# Mutating a minibinder against a Pelobates pyrin domain-containing protein

The target was a pyrin domain-containing protein from Pelobates, or possibly one domain of it.

Target sequence: MARTTRGLILSALEDLLEVDFRRFKNHLNDATIITGFGPIPRGRLENADRMDTANIVYNHFSERNSLIATIITLEAIDQRSLADRLRNEIPANYQADLR

Starting minibinder sequence: SSRLKLNPEEREELLREFNEFAREVNRRFDALFDRAEAEGSPEAYLFVAELLIEVQKVLQGILREIASAN

A model of the two together, with the target as the first chain:
Amino acid sequence: MARTTRGLILSALEDLLEVDFRRFKNHLNDATIITGFGPIPRGRLENADRMDTANIVYNHFSERNSLIATIITLEAIDQRSLADRLRNEIPANYQADLR
Amino acid sequence: SSRLKLNPEEREELLREFNEFAREVNRRFDALFDRAEAEGSPEAYLFVAELLIEVQKVLQGILREIASAN
């Protein structure tokens, strides 16, 4: 079972249709997701696949903020089902890290 | 379009002040997460995470209002 933050992000991106994955990347480029962290530059995202994008998000935000940013972005592009799945993973993911 | 009326200098100053405030908010959340981790409380950790999500949505709205003021 992948209980890492990066693994959870990747799993969510893998479940996006191609059109929705493009929307996800566009939102990361166009918007400030978490105030205090800048938008991710278009040059980094333009040709990024889902694995690349998960790594970029993980490294651009702090570990715990990268999951939060992913949830916020999924909600912003109307992917509520996937966002809710990630919300439900928060206790198990961080509980494992805390123990 | 923003309901705020700011000249360019006022807008730049308010954006600068807001970004400083937002960075302090981020630092305070990091401290809350650290406390929840130290206590070993998955309930506290989830509460802090859910609060951060909602607070970031509010901060985004405020940032948008200031950035578009004129």

All structures and binding effects described here were predicted by computation, and none was measured in a laboratory.

Round 1. Mutating lysine 57 to tyrosine, in the binder's second helix, had a large positive predicted effect. The lysine had formed a salt bridge with target Glu75 but also sat near the like charge of target Arg87. Tyr57 hydrogen-bonded to Glu75 and rested against target Ile72, so it probably added nonpolar contact while relieving repulsion. Elsewhere, binder Phe18 reached target Thr35, and binder Glu54 lost its salt bridge to Arg87. This variant became the parent sequence.

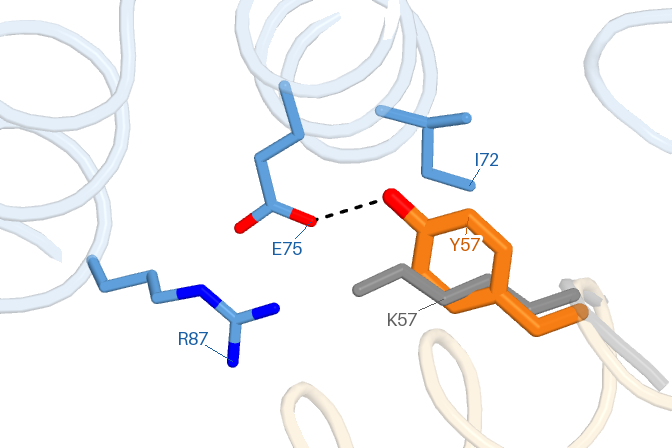
Lysine 57 to tyrosine, with the old side chain in gray, the new one in orange and target Ile72, Glu75 and Arg87 in blue. Throughout, dashed lines are the polar contacts of just the one model drawn; the text follows the consensus of the predictions, so the two can differ.

Round 2. Alanine 22 to isoleucine in the first helix, together with proline 42 to alanine and leucine 46 to tyrosine in the second, ranked lower than the parent sequence. Each position kept its target partners: Thr35 for position 22, Pro91, Tyr94 and Gln95 for 42, and Ile90 and Pro91 for 46. Binder Gln56 gained a hydrogen bond to Thr35, while binder Phe18 and Leu63 lost touch with target Thr35 and Thr32, respectively. No single mutation could be blamed.

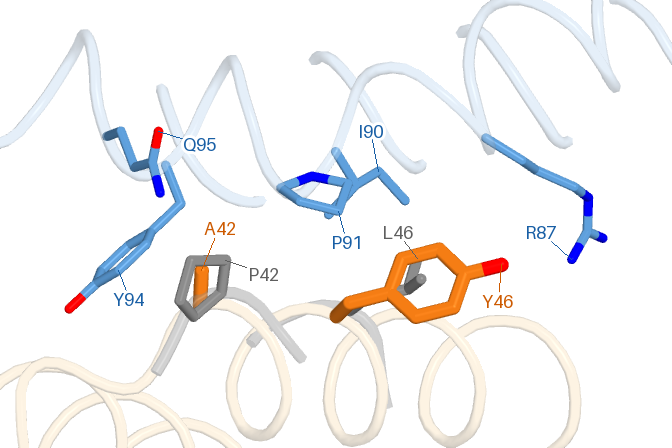
Proline 42 to alanine and leucine 46 to tyrosine, with target Ile90, Pro91, Tyr94 and Gln95.

Round 3. The calculation disfavored leucine 59 to arginine, in the second helix. The leucine had lain against Thr35 in a target loop, which the arginine only grazed. Binder Gln56 gained hydrogen bonds to that loop, but binder Leu63 came away from target Thr32. Nonpolar contact appeared to suit this spot better than a long, charged side chain.

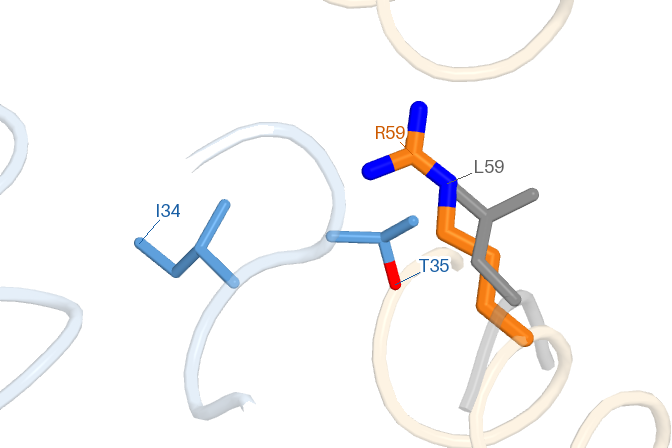
Leucine 59 to arginine, beside target Ile34 and Thr35.

Round 4. Alanine 22 to valine, in the first helix, was predicted to weaken binding greatly. Both side chains touched target Thr35, and the contacts did not explain the drop. Valine, like the isoleucine of round 2, branches close to the backbone, which may have been awkward in a helix lying against the target.

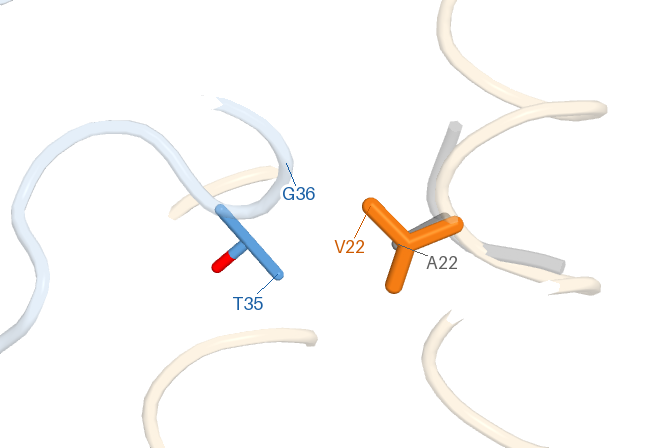
Alanine 22 to valine, beside target Thr35 and Gly36.

Round 5. With aspartate 30 changed to glutamate in the first helix, the design was more likely to bind, by the model. Glu30 kept the salt bridge and backbone hydrogen bond with target Arg64 and added a hydrogen bond to target Ser62. The extra methylene presumably let the same charge reach another partner. The mutation joined Tyr57 in the parent sequence.

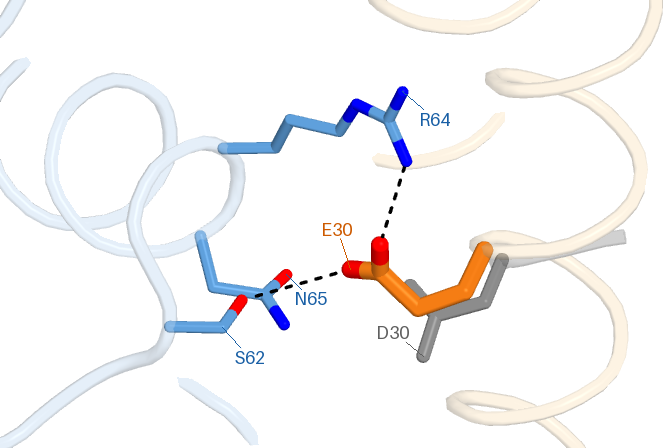
Aspartate 30 to glutamate, with target Ser62, Arg64 and Asn65.

Round 6. Asparagine 26 to leucine, also in the first helix, ranked far lower. The asparagine had hydrogen-bonded to the backbone of target Thr35, whereas leucine could only lean on that residue. Binder Phe18 and Ala22 lost contact with Thr35, and binder Gln56 with target Ile34. New contacts from binder Leu59 and Leu63 to the same loop did not compensate, suggesting that the Asn26 amide helped position the loop.

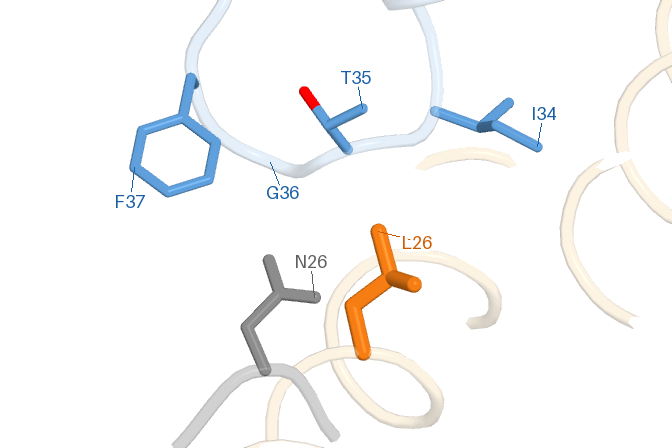
Asparagine 26 to leucine, with target Ile34, Thr35, Gly36 and Phe37.

Round 7. The predicted effect of glutamine 60 to arginine, in the second helix, was negative. The glutamine had hydrogen-bonded to the backbone of target Ile33, and the arginine bonded to that of target Thr32 instead. The exchange may have been unequal because arginine is more flexible and costs more to draw out of water.

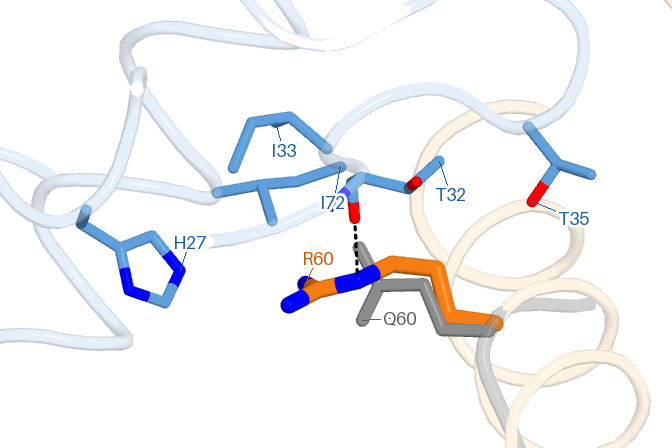
Glutamine 60 to arginine, with target His27, Thr32, Ile33 and Thr35.

Round 8. Glutamate 37 to asparagine in the first helix, serine 41 to aspartate in the connecting loop and alanine 49 to phenylalanine in the second helix were jointly disfavored by the calculation. Phe49 reached beyond target Ile90 to Arg64, Leu67, Ile68 and Ile71, and binder Asp41 and Ala36 gained backbone hydrogen bonds with target Tyr94. However, Asn37 hardly met the target, and Arg64 lost its salt bridges to binder positions 34 and 37. The added contacts were not enough, though the mutations' separate effects remained unknown.

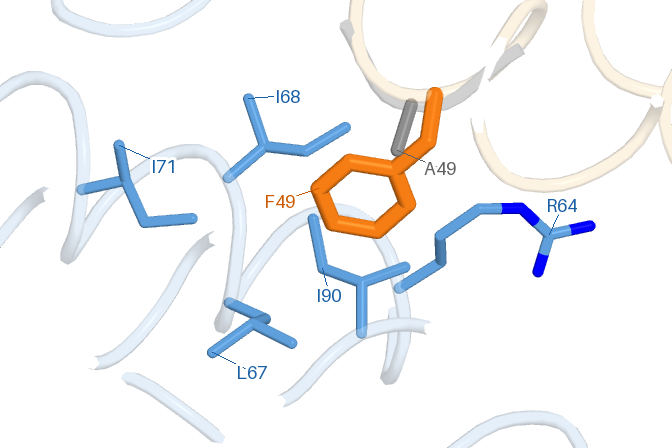
Alanine 49 to phenylalanine, among target Arg64, Leu67, Ile68, Ile71 and Ile90.

Round 9. Alanine 49 to glutamine ranked about level with the parent sequence and was not kept. The alanine had touched target Ile90, while the glutamine met target Ile68 and hydrogen-bonded to the backbone of target Arg87. Binder Leu46 lost its contact with target Pro91. The site seemed to have room for a longer side chain, with gains and losses roughly cancelling.

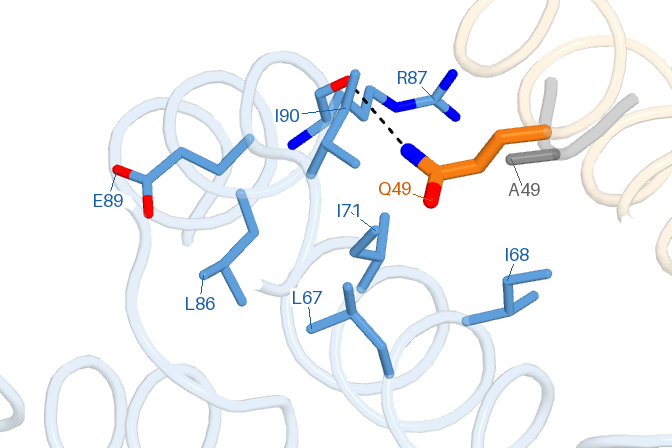
Alanine 49 to glutamine, among target Ile68, Ile71, Arg87 and Ile90.

Round 10. Changing phenylalanine 33 to leucine, in the first helix, made the design much less likely to bind, by the model. Either residue lay against target Arg64, so no lost partner accounted for the result. One plausible reason was shape, since a flat aromatic ring can support an arginine side chain in a way that leucine cannot.

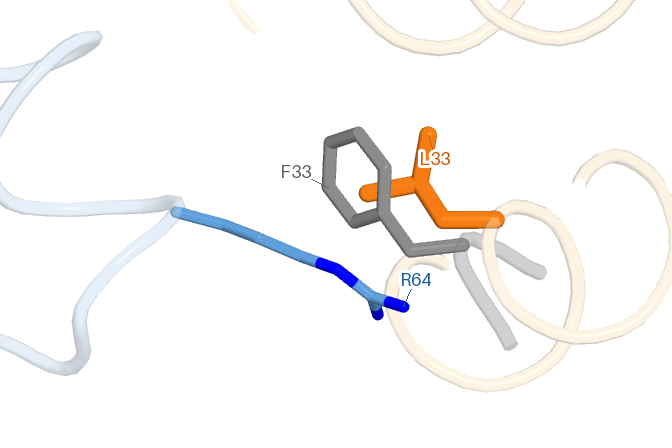
Phenylalanine 33 to leucine, beside target Arg64.

Round 11. Glutamine 60 to methionine had a large negative predicted effect. The methionine made contact with Asp30, Ile34 and Ile72 of the target, but gave up the hydrogen bond to the backbone of target Ile33. Arginine had kept a bond to this loop in round 7 and cost less, which suggested that position 60 needed a polar group able to engage the backbone.

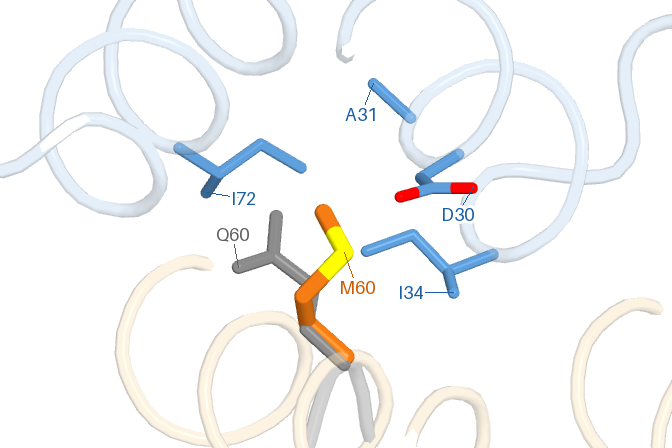
Glutamine 60 to methionine, with the old binder laid onto the new pose, near target Asp30, Ala31, Ile34 and Ile72.

Round 12. Phenylalanine 33 to tyrosine was predicted to weaken binding. The ring still rested on target Arg64, and the added hydroxyl gained no hydrogen bond with the target, so it may have brought only crowding or a cost of burial. The penalty was smaller than for leucine, consistent with a preference for an aromatic ring.

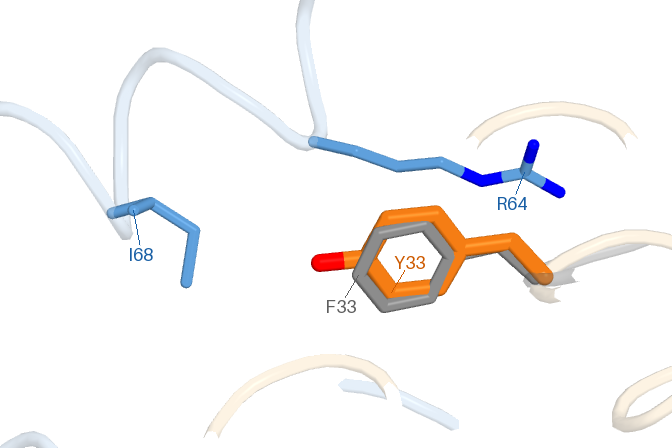
Phenylalanine 33 to tyrosine, with target Arg64 and Ile68.

Round 13. Alanine 22 to serine and glutamate 37 to alanine in the first helix, with leucine 51 to alanine in the second, were favored by the calculation. Ser22 stayed against target Thr35 and added a hydrogen bond to it, as did binder Gln56. Ala37 still touched target Tyr94 but could not form the salt bridge to target Arg64. Binder Tyr45 now hydrogen-bonded to target Arg64 and Asp97, perhaps using space the glutamate had vacated. Position 51 had no lasting target contact before or after. The credit could not be divided, and all three mutations entered the parent sequence.

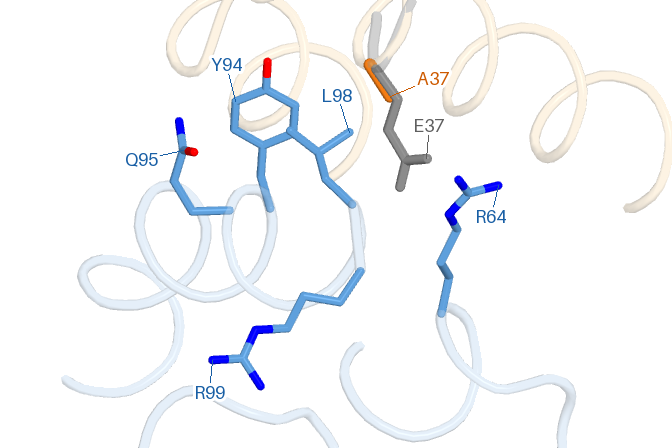
Glutamate 37 to alanine, with target Arg64, Tyr94 and Leu98.

Round 14. Phenylalanine 33 to alanine and alanine 37 to phenylalanine in the first helix, plus tyrosine 57 to arginine in the second, ranked far lower. The original residues had contacted target Arg64, Tyr94, and Ile72 with Glu75, respectively. The mutant could not be placed reliably on the target, so its contacts were unknown. Losing the ring at 33 and restoring a positive charge near target Arg87 were both plausible causes.

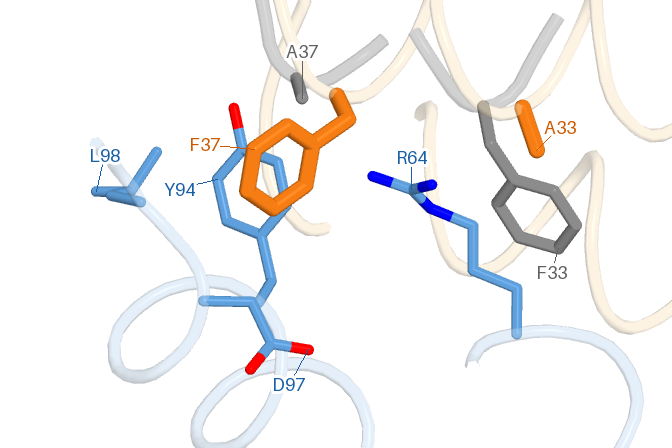
Alanine 37 to phenylalanine and phenylalanine 33 to alanine, with target Arg64, Tyr94, Asp97 and Leu98.

Round 15. Alanine 37 to tryptophan, combined with tyrosine 45 to glutamine and glutamine 56 to isoleucine in the second helix, was strongly disfavored by the calculation. Again, no trustworthy arrangement of the complex emerged. An isoleucine side chain could not have reproduced the hydrogen bonds from Gln56 to target Thr35, and glutamine lacked the ring that Tyr45 laid against target Ile90 and Tyr94. Tryptophan may also have crowded Tyr94, but none of these effects was isolated.

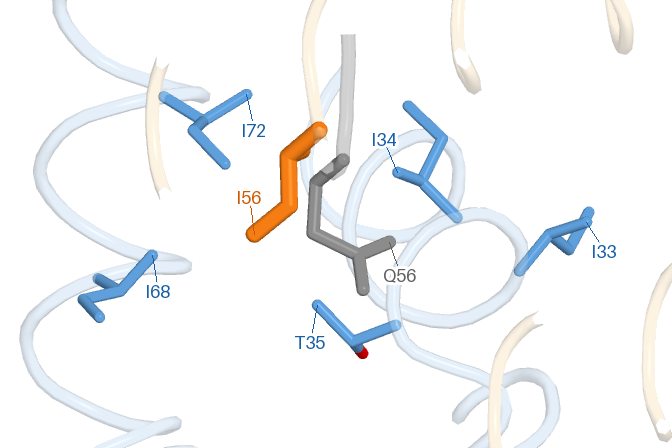
Glutamine 56 to isoleucine, with target Ile33, Ile34, Thr35 and Ile72.

Round 16. The predicted effect of leucine 52 to glutamine, in the second helix, was roughly neutral, and the parent sequence kept its leucine. The glutamine preserved the contact with target Ile68 and added a hydrogen bond to target Asn65, while binder Glu30 lost its bond to target Ser62. The polar gain apparently only offset the loss.

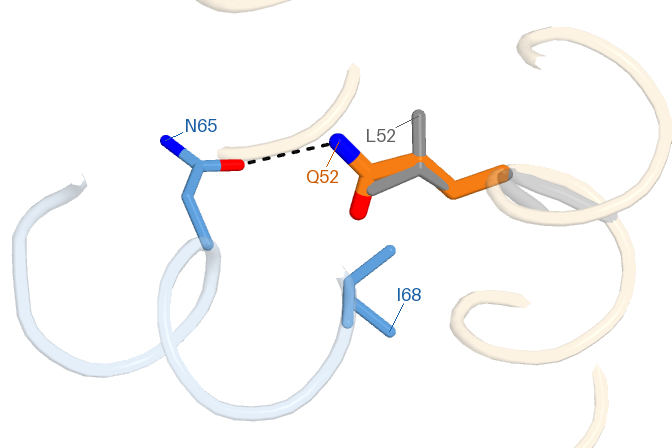
Leucine 52 to glutamine, beside target Asn65 and Ile68.

Round 17. Tyrosine 45 to tryptophan was predicted to weaken binding sharply. The larger ring still lay against target Ile90 and Tyr94, but the hydrogen bonds to target Arg64 and Asp97 disappeared, as did one from binder Gln56 to target Thr35. The tyrosine hydroxyl, which can both donate and accept hydrogen bonds, probably supplied what aromatic bulk alone could not.

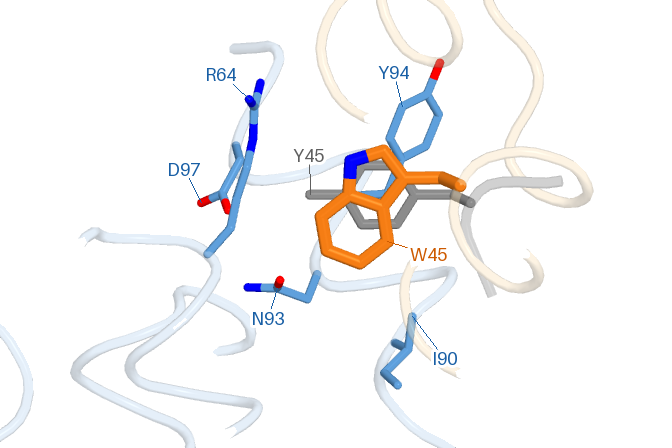
Tyrosine 45 to tryptophan, with target Arg64, Ile90, Tyr94 and Asp97.

The best design overall came from round 13 and carried Ser22, Glu30, Ala37, Ala51 and Tyr57. It ranked far higher than the starting minibinder, and its interface was predicted with confidence.

Final sequence: SSRLKLNPEEREELLREFNEFSREVNRRFEALFDRAAAEGSPEAYLFVAEALIEVQYVLQGILREIASAN

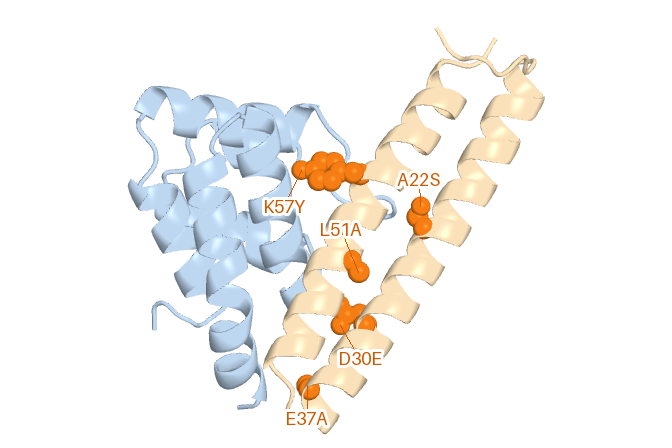
The whole final complex, with the target in pale blue, the binder in pale orange and side chains that differ from the start as orange spheres.

Along the target loop from Thr32 to Thr35, the predictions favored hydrogen bonding to the backbone, supplied by the amides of binder Asn26, Gln56 and Gln60. Nonpolar replacements at 26 and 60 were strongly disfavored, as was valine at 22, where small alanine or serine appeared to fit. Arginine was disfavored at both 59 and 60, where the model preferred leucine and glutamine.

Around target Arg64, the predictions favored a binder with glutamate at 30, phenylalanine at 33 and tyrosine at 45, whose hydroxyl also reached target Asp97. Even similar rings ranked lower at 33 and 45. Alanine appeared to suit position 37 better than a large aromatic residue, although that position was only changed alongside others.

Across target Ile68, Ile71, Ile72 and Ile90, the favored binder surface was mostly nonpolar, formed by Leu46, Ala49, Leu52 and Ile53, with glutamine tolerated at 49 or 52. At its edge, the largest predicted gain came from binder Tyr57, which combined a ring against target Ile72 with a hydrogen bond to target Glu75 and avoided a positive charge near target Arg87.